Designing a minibinder for a Helicobacter aldolase domain

How can a small helical protein fit a surface that mixes acidic, basic and oily side chains? Charged groups need partners or water, while hydrocarbon needs snug cover. That is the problem posed by this largely helical site on a dihydroneopterin aldolase/epimerase domain-containing protein from an unclassified Helicobacter.

Target sequence: MVFTLVIDSKLKAVIGILDSEAKPQALKLKAKIKYEYENTNKAYLNYASILRCIESRLEEGGYGLLEDALLDISRLLFIKYPSIKSLDLSLIKLEIIEGAKVGARLKIKNSELF

Starting binder, 65 residues: SILEEYLAQLRRMLKEVKENPTKESRKKLITLLIKYLTYYMKYGKDEESKEFVKAAKEILDEAMA

This is the structural model for those sequences.
């Protein structure tokens, strides 16, 4: 059976090409992660581990573009968690433009990378 | 072989990360692991490539521990 893990989290990270973005900024992470689950298999996704993986990569990566961060995170998640079939990830800058939230979204299947 | 060279490089980088951990050393290693794994998981059909993928995944797990 295929289940969807849902994550809605606020994060801080250094990301962006603007001078004002040299310090950590508030981000919203929205994720829907489709994965294969078999009860007799005892395979499960550890959502705390996945969230730590995403946060660690963002902290270390120093990305300029949200698109590059999303692609790298997607590759990393597919590699680390073989049961993941598809990812729907959004990273949204919450405070970069007054009155607006601006982000990028990647929907990608394992088969599109591997 | 080129894959033996890549693996030797990855193991040297892992040793450096373990002995002198910095954000830059971890970033460099994990970035290279993702690059190699993405390519060889997609295109590596021979046994040498499959062995490389297995070993590189183990290095990735250690780098992220």
């Amino acid at each position: 059976m295929v289940f969807t893990l849902v994550i809605d989290s606020k994060l801080k990270a250094v990301i962006g090409i603007l001078d004002s973005e040299a310090k950590p900024q508030a981000l919203k992470l929205k994720a829907k992660i489709k994965y294969e689950y078999e009860n007799t298999n005892k395979a499960y996704l550890n959502y705390a581990s996945i969230l730590r993986c995403i946060e660690s990569r963002l902290e270390e990566g120093g990305y300029g573009l949200l698109e590059d961060a999303l692609l790298d995170i997607s590759r990393l998640l597919f590699i680390k968690y073989p049961s993941i079939k598809s990812l729907d990830l959004s990273l949204i800058k919450l405070e970069i433009i007054e009155g607006a939230k601006v982000g990028a979204r990647l929907k990608i299947k394992n088969s599109e990378l591997f | 072989s080129i894959l033996e060279e890549y693996l030797a490089q990855l193991r040297r980088m892992l040793k450096e990360v373990k002995e002198n951990p910095t954000k830059e050393s971890r970033k460099k290693l994990i970035t290279l692991l993702i690059k190699y794994l993405t390519y060889y998981m997609k295109y590596g059909k021979d046994e040498e490539s499959k062995e490389f993928v297995k070993a590189a995944k183990e290095i990735l797990d250690e780098a992220m521990a």

All structures and binding effects here are predicted by computer, and none is measured in a laboratory. Each candidate changes the binder and is compared with the parent sequence, the best design up to that point.

Q: Glu5, in the binder's first helix, has no steady contact with the target. What does p.Glu5Lys do?

A: It brings a predicted gain and is carried forward. Lys5 makes no steady contact either, although binder Lys23 now packs against target Glu60. The contacts offer no clear explanation.

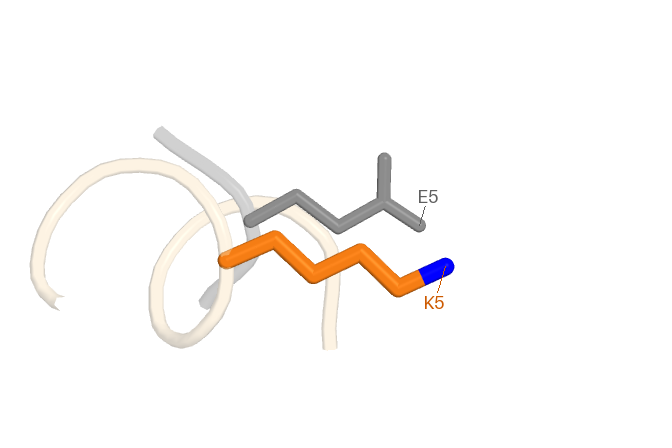
The p.Glu5Lys change, with no target residue near enough to draw; close-ups show old side chains in gray, new ones in orange and target residues in blue. Dashes in these pictures mark polar contacts in a single prediction; a bond that most other predictions lack is treated as absent in the text.

Q: Binder Arg26 forms a salt bridge with target Glu60, while Lys42 rests on target Phe114 and Leu60 on target Leu76. How does p.Arg26His + p.Lys42Leu + p.Leu60Met fare?

A: It ranks far lower, with no reliable binding arrangement. Three contact positions change together, so none can be singled out.

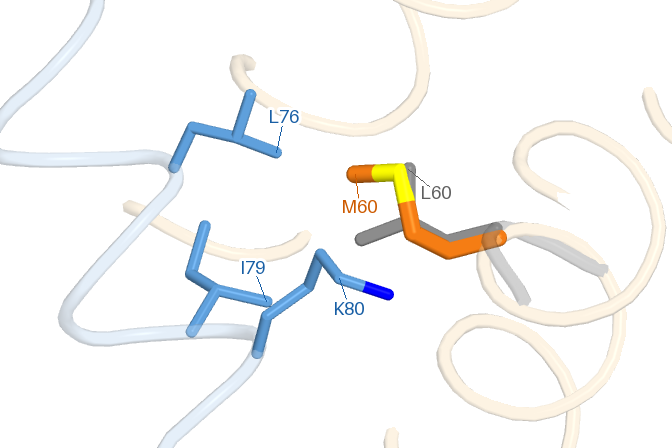
The p.Leu60Met change, overlaid on the parent complex near target Leu76, Ile79 and Lys80.

Q: Besides Arg26 pairing with target Glu60, binder Lys57 grazes target Ile79, and Met64 lies against target Cys53, Leu76 and Lys80. What follows from p.Arg26Tyr + p.Lys57Trp + p.Met64Asp?

A: A large predicted loss, with the binder's placement uncertain. Removing a charge pair or putting an acid beside leucine could each contribute.

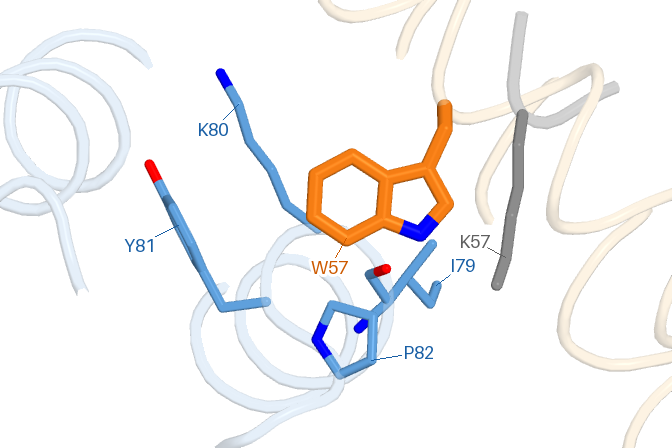
The p.Lys57Trp change near target Ile79, Lys80, Tyr81 and Pro82.

Q: Binder Leu37, in the second helix, packs against target Ile79. What happens with p.Leu37Lys?

A: The candidate ranks far lower and finds no convincing fit. Covering isoleucine with a charged side chain probably costs too much lost hydration.

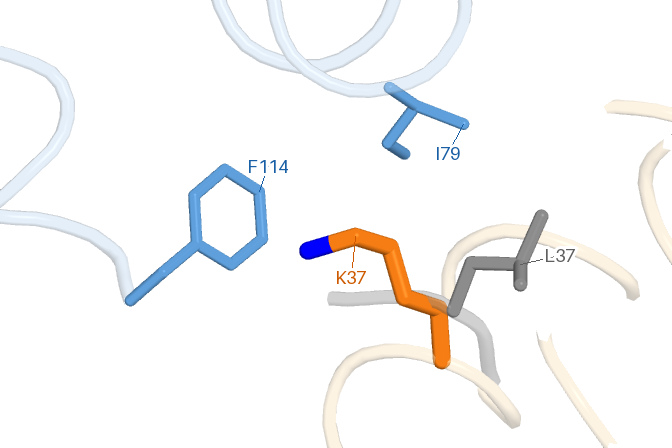
The p.Leu37Lys change, overlaid on the parent complex beside target Ile79 and Phe114.

Q: Binder Lys23 touches target Glu60, Lys27 hydrogen-bonds to the backbone of target Gly61, and Ile30 leans on target Arg57. Where does p.Lys23Phe + p.Lys27Glu + p.Ile30Pro rank?

A: Far lower, without a dependable model of the complex. Proline may disrupt the helix, and the target's glutamates may repel the new acid, but these effects cannot be separated.

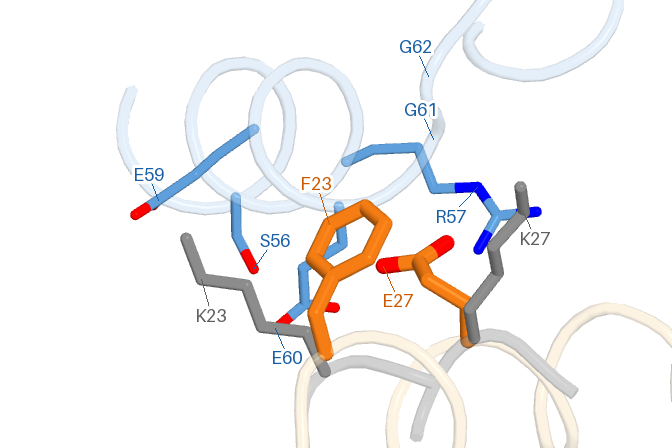
The p.Lys23Phe and p.Lys27Glu changes, overlaid on the parent complex near target Arg57, Glu59, Glu60 and Gly61.

Q: Binder Lys27 bonds to target Gly61, Ile34 packs against target Arg75 and Leu76, and Asp61 pairs with target Lys80. What about p.Lys27Leu + p.Ile34Leu + p.Asp61Glu?

A: The predicted loss is large, and the binding geometry is unresolved. Leucine cannot make lysine's side-chain hydrogen bond, though the altered shapes at 34 and 61 may also matter.

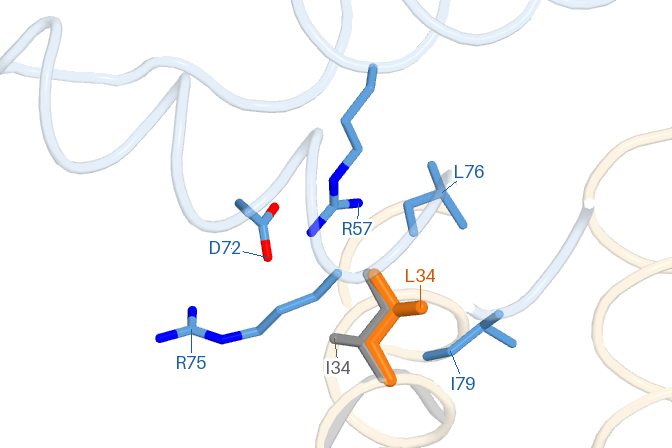
The p.Ile34Leu change, overlaid on the parent complex near target Arg75, Leu76 and Ile79.

Q: Binder Thr31 hydrogen-bonds to target Arg57. What is the effect of p.Thr31Asp?

A: This candidate ranks higher and becomes the parent sequence. Asp31 forms a salt bridge with Arg57. That pairing apparently outweighs both the nearby like charge of target Asp72 and the loss of binder Lys27's hydrogen bond to target Gly61.

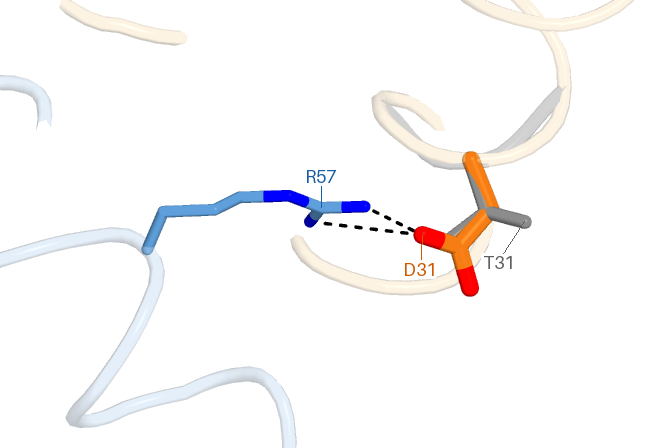
The p.Thr31Asp change beside target Arg57.

Q: Binder Lys42 lies against target Phe114. How does p.Lys42Phe compare?

A: It gives a large predicted loss. Phe42 still touches Phe114, and binder Ile34 reaches target Ile79, but binder Met41 loses Phe114. The rigid ring may disturb packing that a flexible lysine allows.

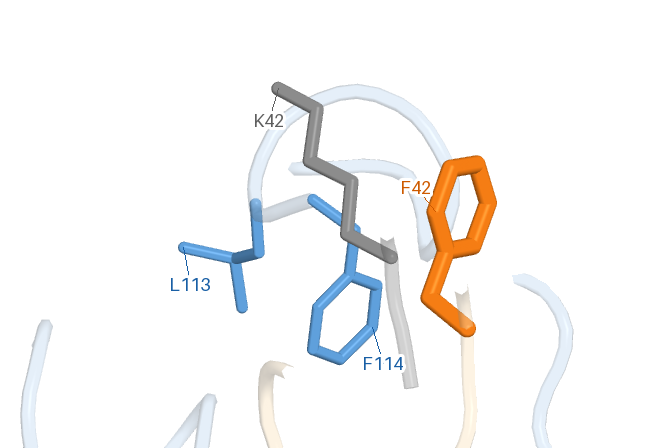
The p.Lys42Phe change near target Leu113 and Phe114.

Q: Binder Leu37 still covers target Ile79. What does p.Leu37Trp do there?

A: It ranks far lower. Trp37 touches both Ile79 and target Phe114, and new contacts appear elsewhere, yet binder Met41 leaves Ile79 and Ile30 leaves target Arg57. The bulky ring probably shifts the helix.

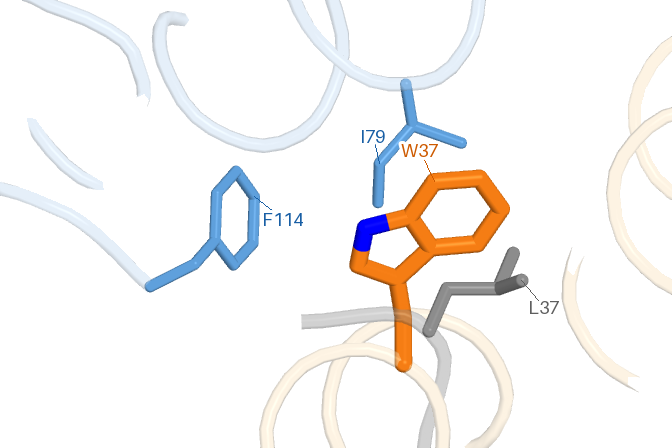
The p.Leu37Trp change beside target Ile79 and Phe114.

Q: Binder Lys27 now packs against target Glu60 and Gly61, Asp31 pairs with target Arg57, and Lys42 meets target Phe114. What comes of p.Lys27Arg + p.Asp31Gln + p.Lys42Trp?

A: The result is a large predicted loss. Arg27 and Trp42 keep their partners, but neutral Gln31 only brushes Arg57. Binder Lys23 loses Glu60, and Met41 loses Phe114, as it does with Phe42. The missing salt bridge and the added ring are both plausible causes.

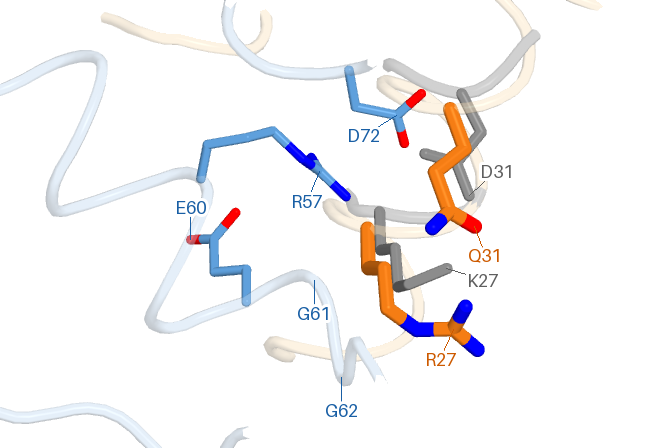
The p.Lys27Arg and p.Asp31Gln changes near target Arg57, Glu60, Gly61 and Asp72.

Q: With binder Leu37 packed against target Ile79, how does p.Leu37Gly fare?

A: It ranks lower. Gly37 hardly reaches Ile79, and binder Met41 loses that residue too, amid other shifts in contact. Taken with lysine and tryptophan, this suggests that the position needs a medium-sized nonpolar side chain.

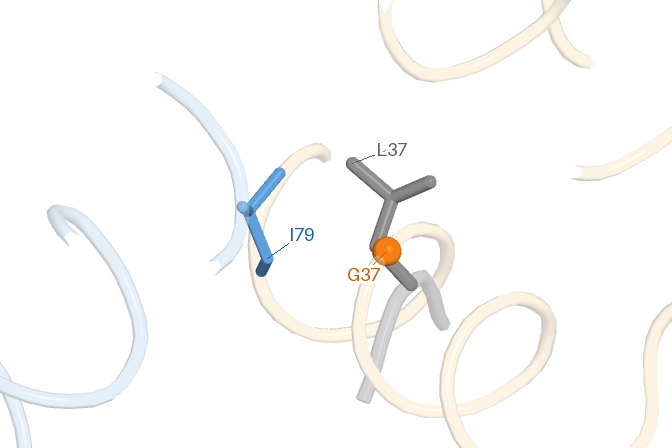
The p.Leu37Gly change beside target Ile79.

Q: Binder Met64, in the third helix, touches target Leu76 and Lys80. What follows from p.Met64Ile?

A: A predicted loss. Ile64 keeps Lys80 but not Leu76, perhaps because a shorter, branched side chain lacks methionine's reach.

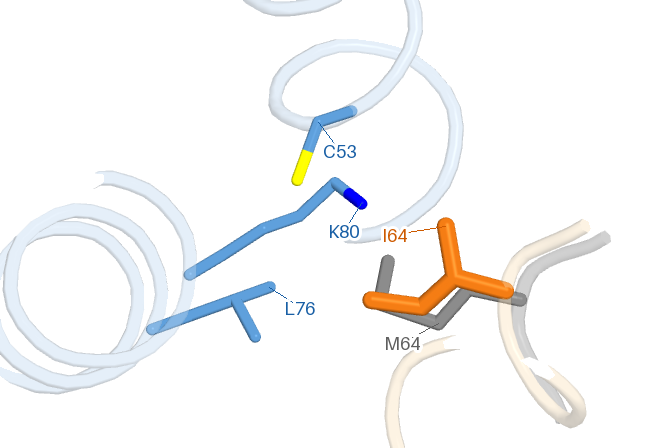
The p.Met64Ile change near target Cys53, Leu76 and Lys80.

Q: Binder Asn20 sits in a loop with no lasting target contact. Where does p.Asn20Lys rank?

A: About level with the parent sequence, which is retained. Lys20 also finds no steady partner, consistent with a position outside the interface.

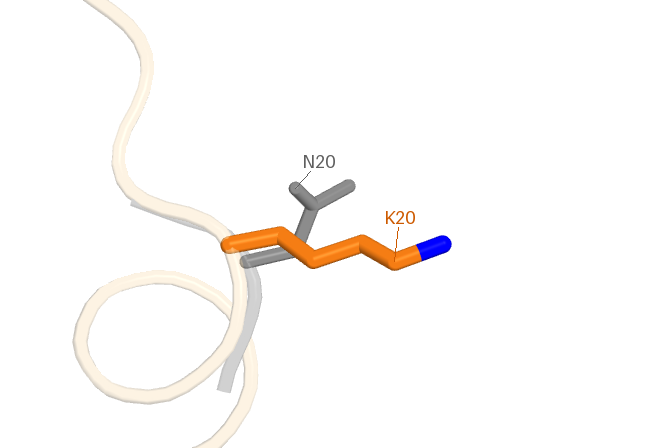
The p.Asn20Lys change, with no target residue near enough to draw.

Q: Binder Gln9 has no steady target contact, Arg26 hydrogen-bonds to target Ser56 and pairs with Glu60, and Ile30 rests on target Arg57. What does p.Gln9Glu + p.Arg26His + p.Ile30Val bring?

A: A predicted gain, and all three changes are carried forward. His26 packs against Glu60 and hydrogen-bonds to it, Val30 keeps Arg57, and Glu9 stays out of contact. Binder Lys23 picks up target Glu59, while Met64 loses target Leu76. No single change can take the credit, but His26 is evidently tolerated here, despite its presence in an earlier large loss.

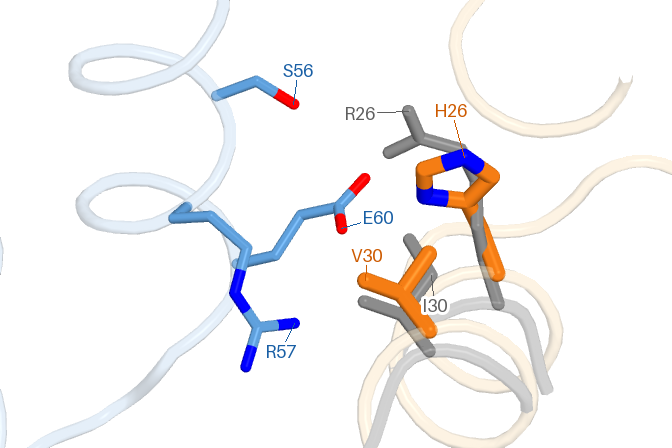
The p.Arg26His and p.Ile30Val changes near target Ser56, Arg57 and Glu60.

Q: Binder Lys27 meets target Glu60 and Gly61, Ile34 covers target Arg75 and Leu76, and Lys57 skims target Ile79. What about p.Lys27Asn + p.Ile34Lys + p.Lys57Trp?

A: It ranks far lower, and no trustworthy complex emerges. A positive charge facing arginine and leucine is a likely problem, though it is not tested alone.

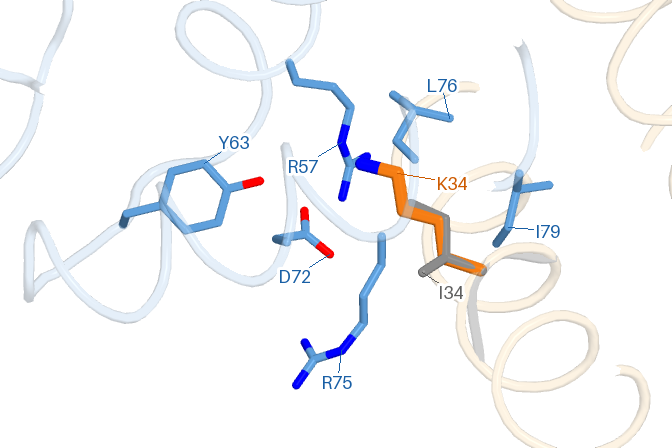
The p.Ile34Lys change, overlaid on the parent complex near target Asp72, Arg75, Leu76 and Ile79.

Q: Binder Glu51, in the third helix, makes no steady target contact. What does p.Glu51Asp do?

A: It produces a large predicted loss. Asp51 is also out of contact, but binder Met41 loses target Ile79, and Lys27 comes near the like charge of target Arg57. Aspartate's weaker preference for helices may be responsible, though the contacts do not establish a cause.

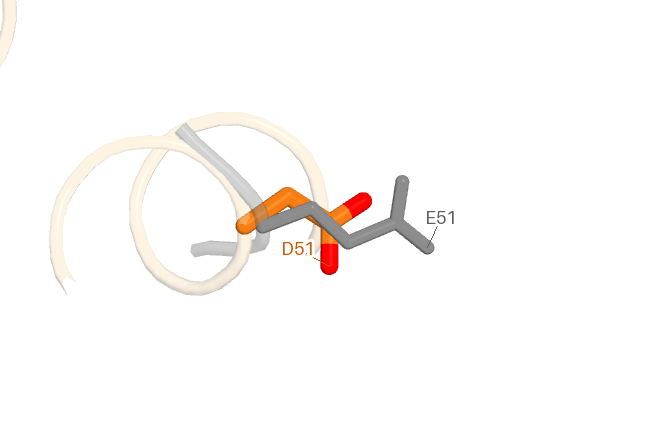
The p.Glu51Asp change, with the old binder overlaid on the new complex and no target residue near enough to draw.

Q: Binder Asn20 and Glu51 lack steady target contacts, while Val30 touches target Arg57. How does p.Asn20His + p.Val30Ile + p.Glu51Ala compare?

A: The ranking is essentially unchanged, and the parent sequence stays. Ile30 keeps Arg57, His20 and Ala51 find no partners, and binder Met64 regains target Leu76. Position 51 apparently need not be acidic, and alanine suits a helix. Either valine or isoleucine seems acceptable at 30.

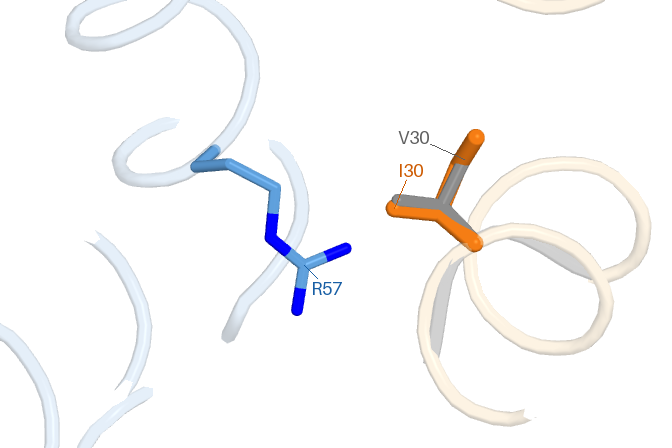
The p.Val30Ile change beside target Arg57.

Q: Binder Lys27 touches target Glu60 and Gly61, Asp31 pairs with target Arg57, and Met64 rests on target Lys80. What happens with p.Lys27Gln + p.Asp31Gln + p.Met64Val?

A: The candidate ranks far lower, with no clear placement on the target. Removing the salt bridge may contribute, as may losing lysine's charge or methionine's length.

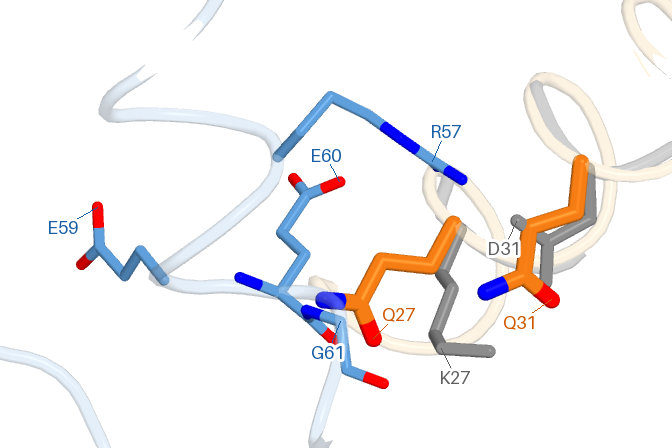
The p.Lys27Gln and p.Asp31Gln changes, overlaid on the parent complex near target Arg57, Glu59, Glu60 and Gly61.

The best design overall carries p.Glu5Lys + p.Gln9Glu + p.Arg26His + p.Ile30Val + p.Thr31Asp. It ranks far higher than the starting binder, and its interface is predicted with confidence.

Final binder: SILEKYLAELRRMLKEVKENPTKESHKKLVDLLIKYLTYYMKYGKDEESKEFVKAAKEILDEAMA

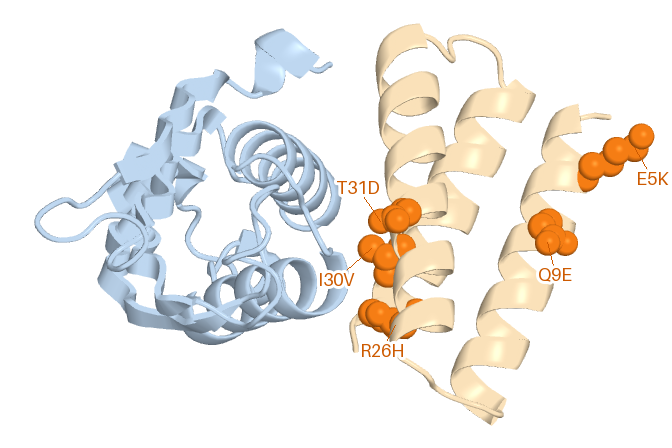
The whole final complex, with the target in pale blue, the binder in pale orange and side chains that differ from the start as orange spheres.

The predictions favor a binder whose second helix carries most of the interface. At the polar end, they favor an acid at binder position 31 to pair with target Arg57, alongside valine or isoleucine at 30. Binder Lys23, His26 and Lys27 offer positive charges or hydrogen-bond donors to the stretch from target Glu59 to Gly61. Every candidate replacing Lys27 ranks far lower, although each includes other changes.

At the oily end, they favor moderately sized side chains: binder Ile34 on target Arg75 and Leu76, Leu37 on Ile79, and Met41 across Ile79 and Phe114. Binder Thr38 meets target Arg75, and flexible Lys42 lies against Phe114. From the third helix, binder Leu60 covers target Leu76 and Met64 reaches Lys80.

The predictions argue against lysine, tryptophan or glycine at binder position 37, an aromatic ring at 42, isoleucine at 64 and aspartate at 51. A larger side chain that touches more of this target can still rank lower, especially when its neighbors lose their packing.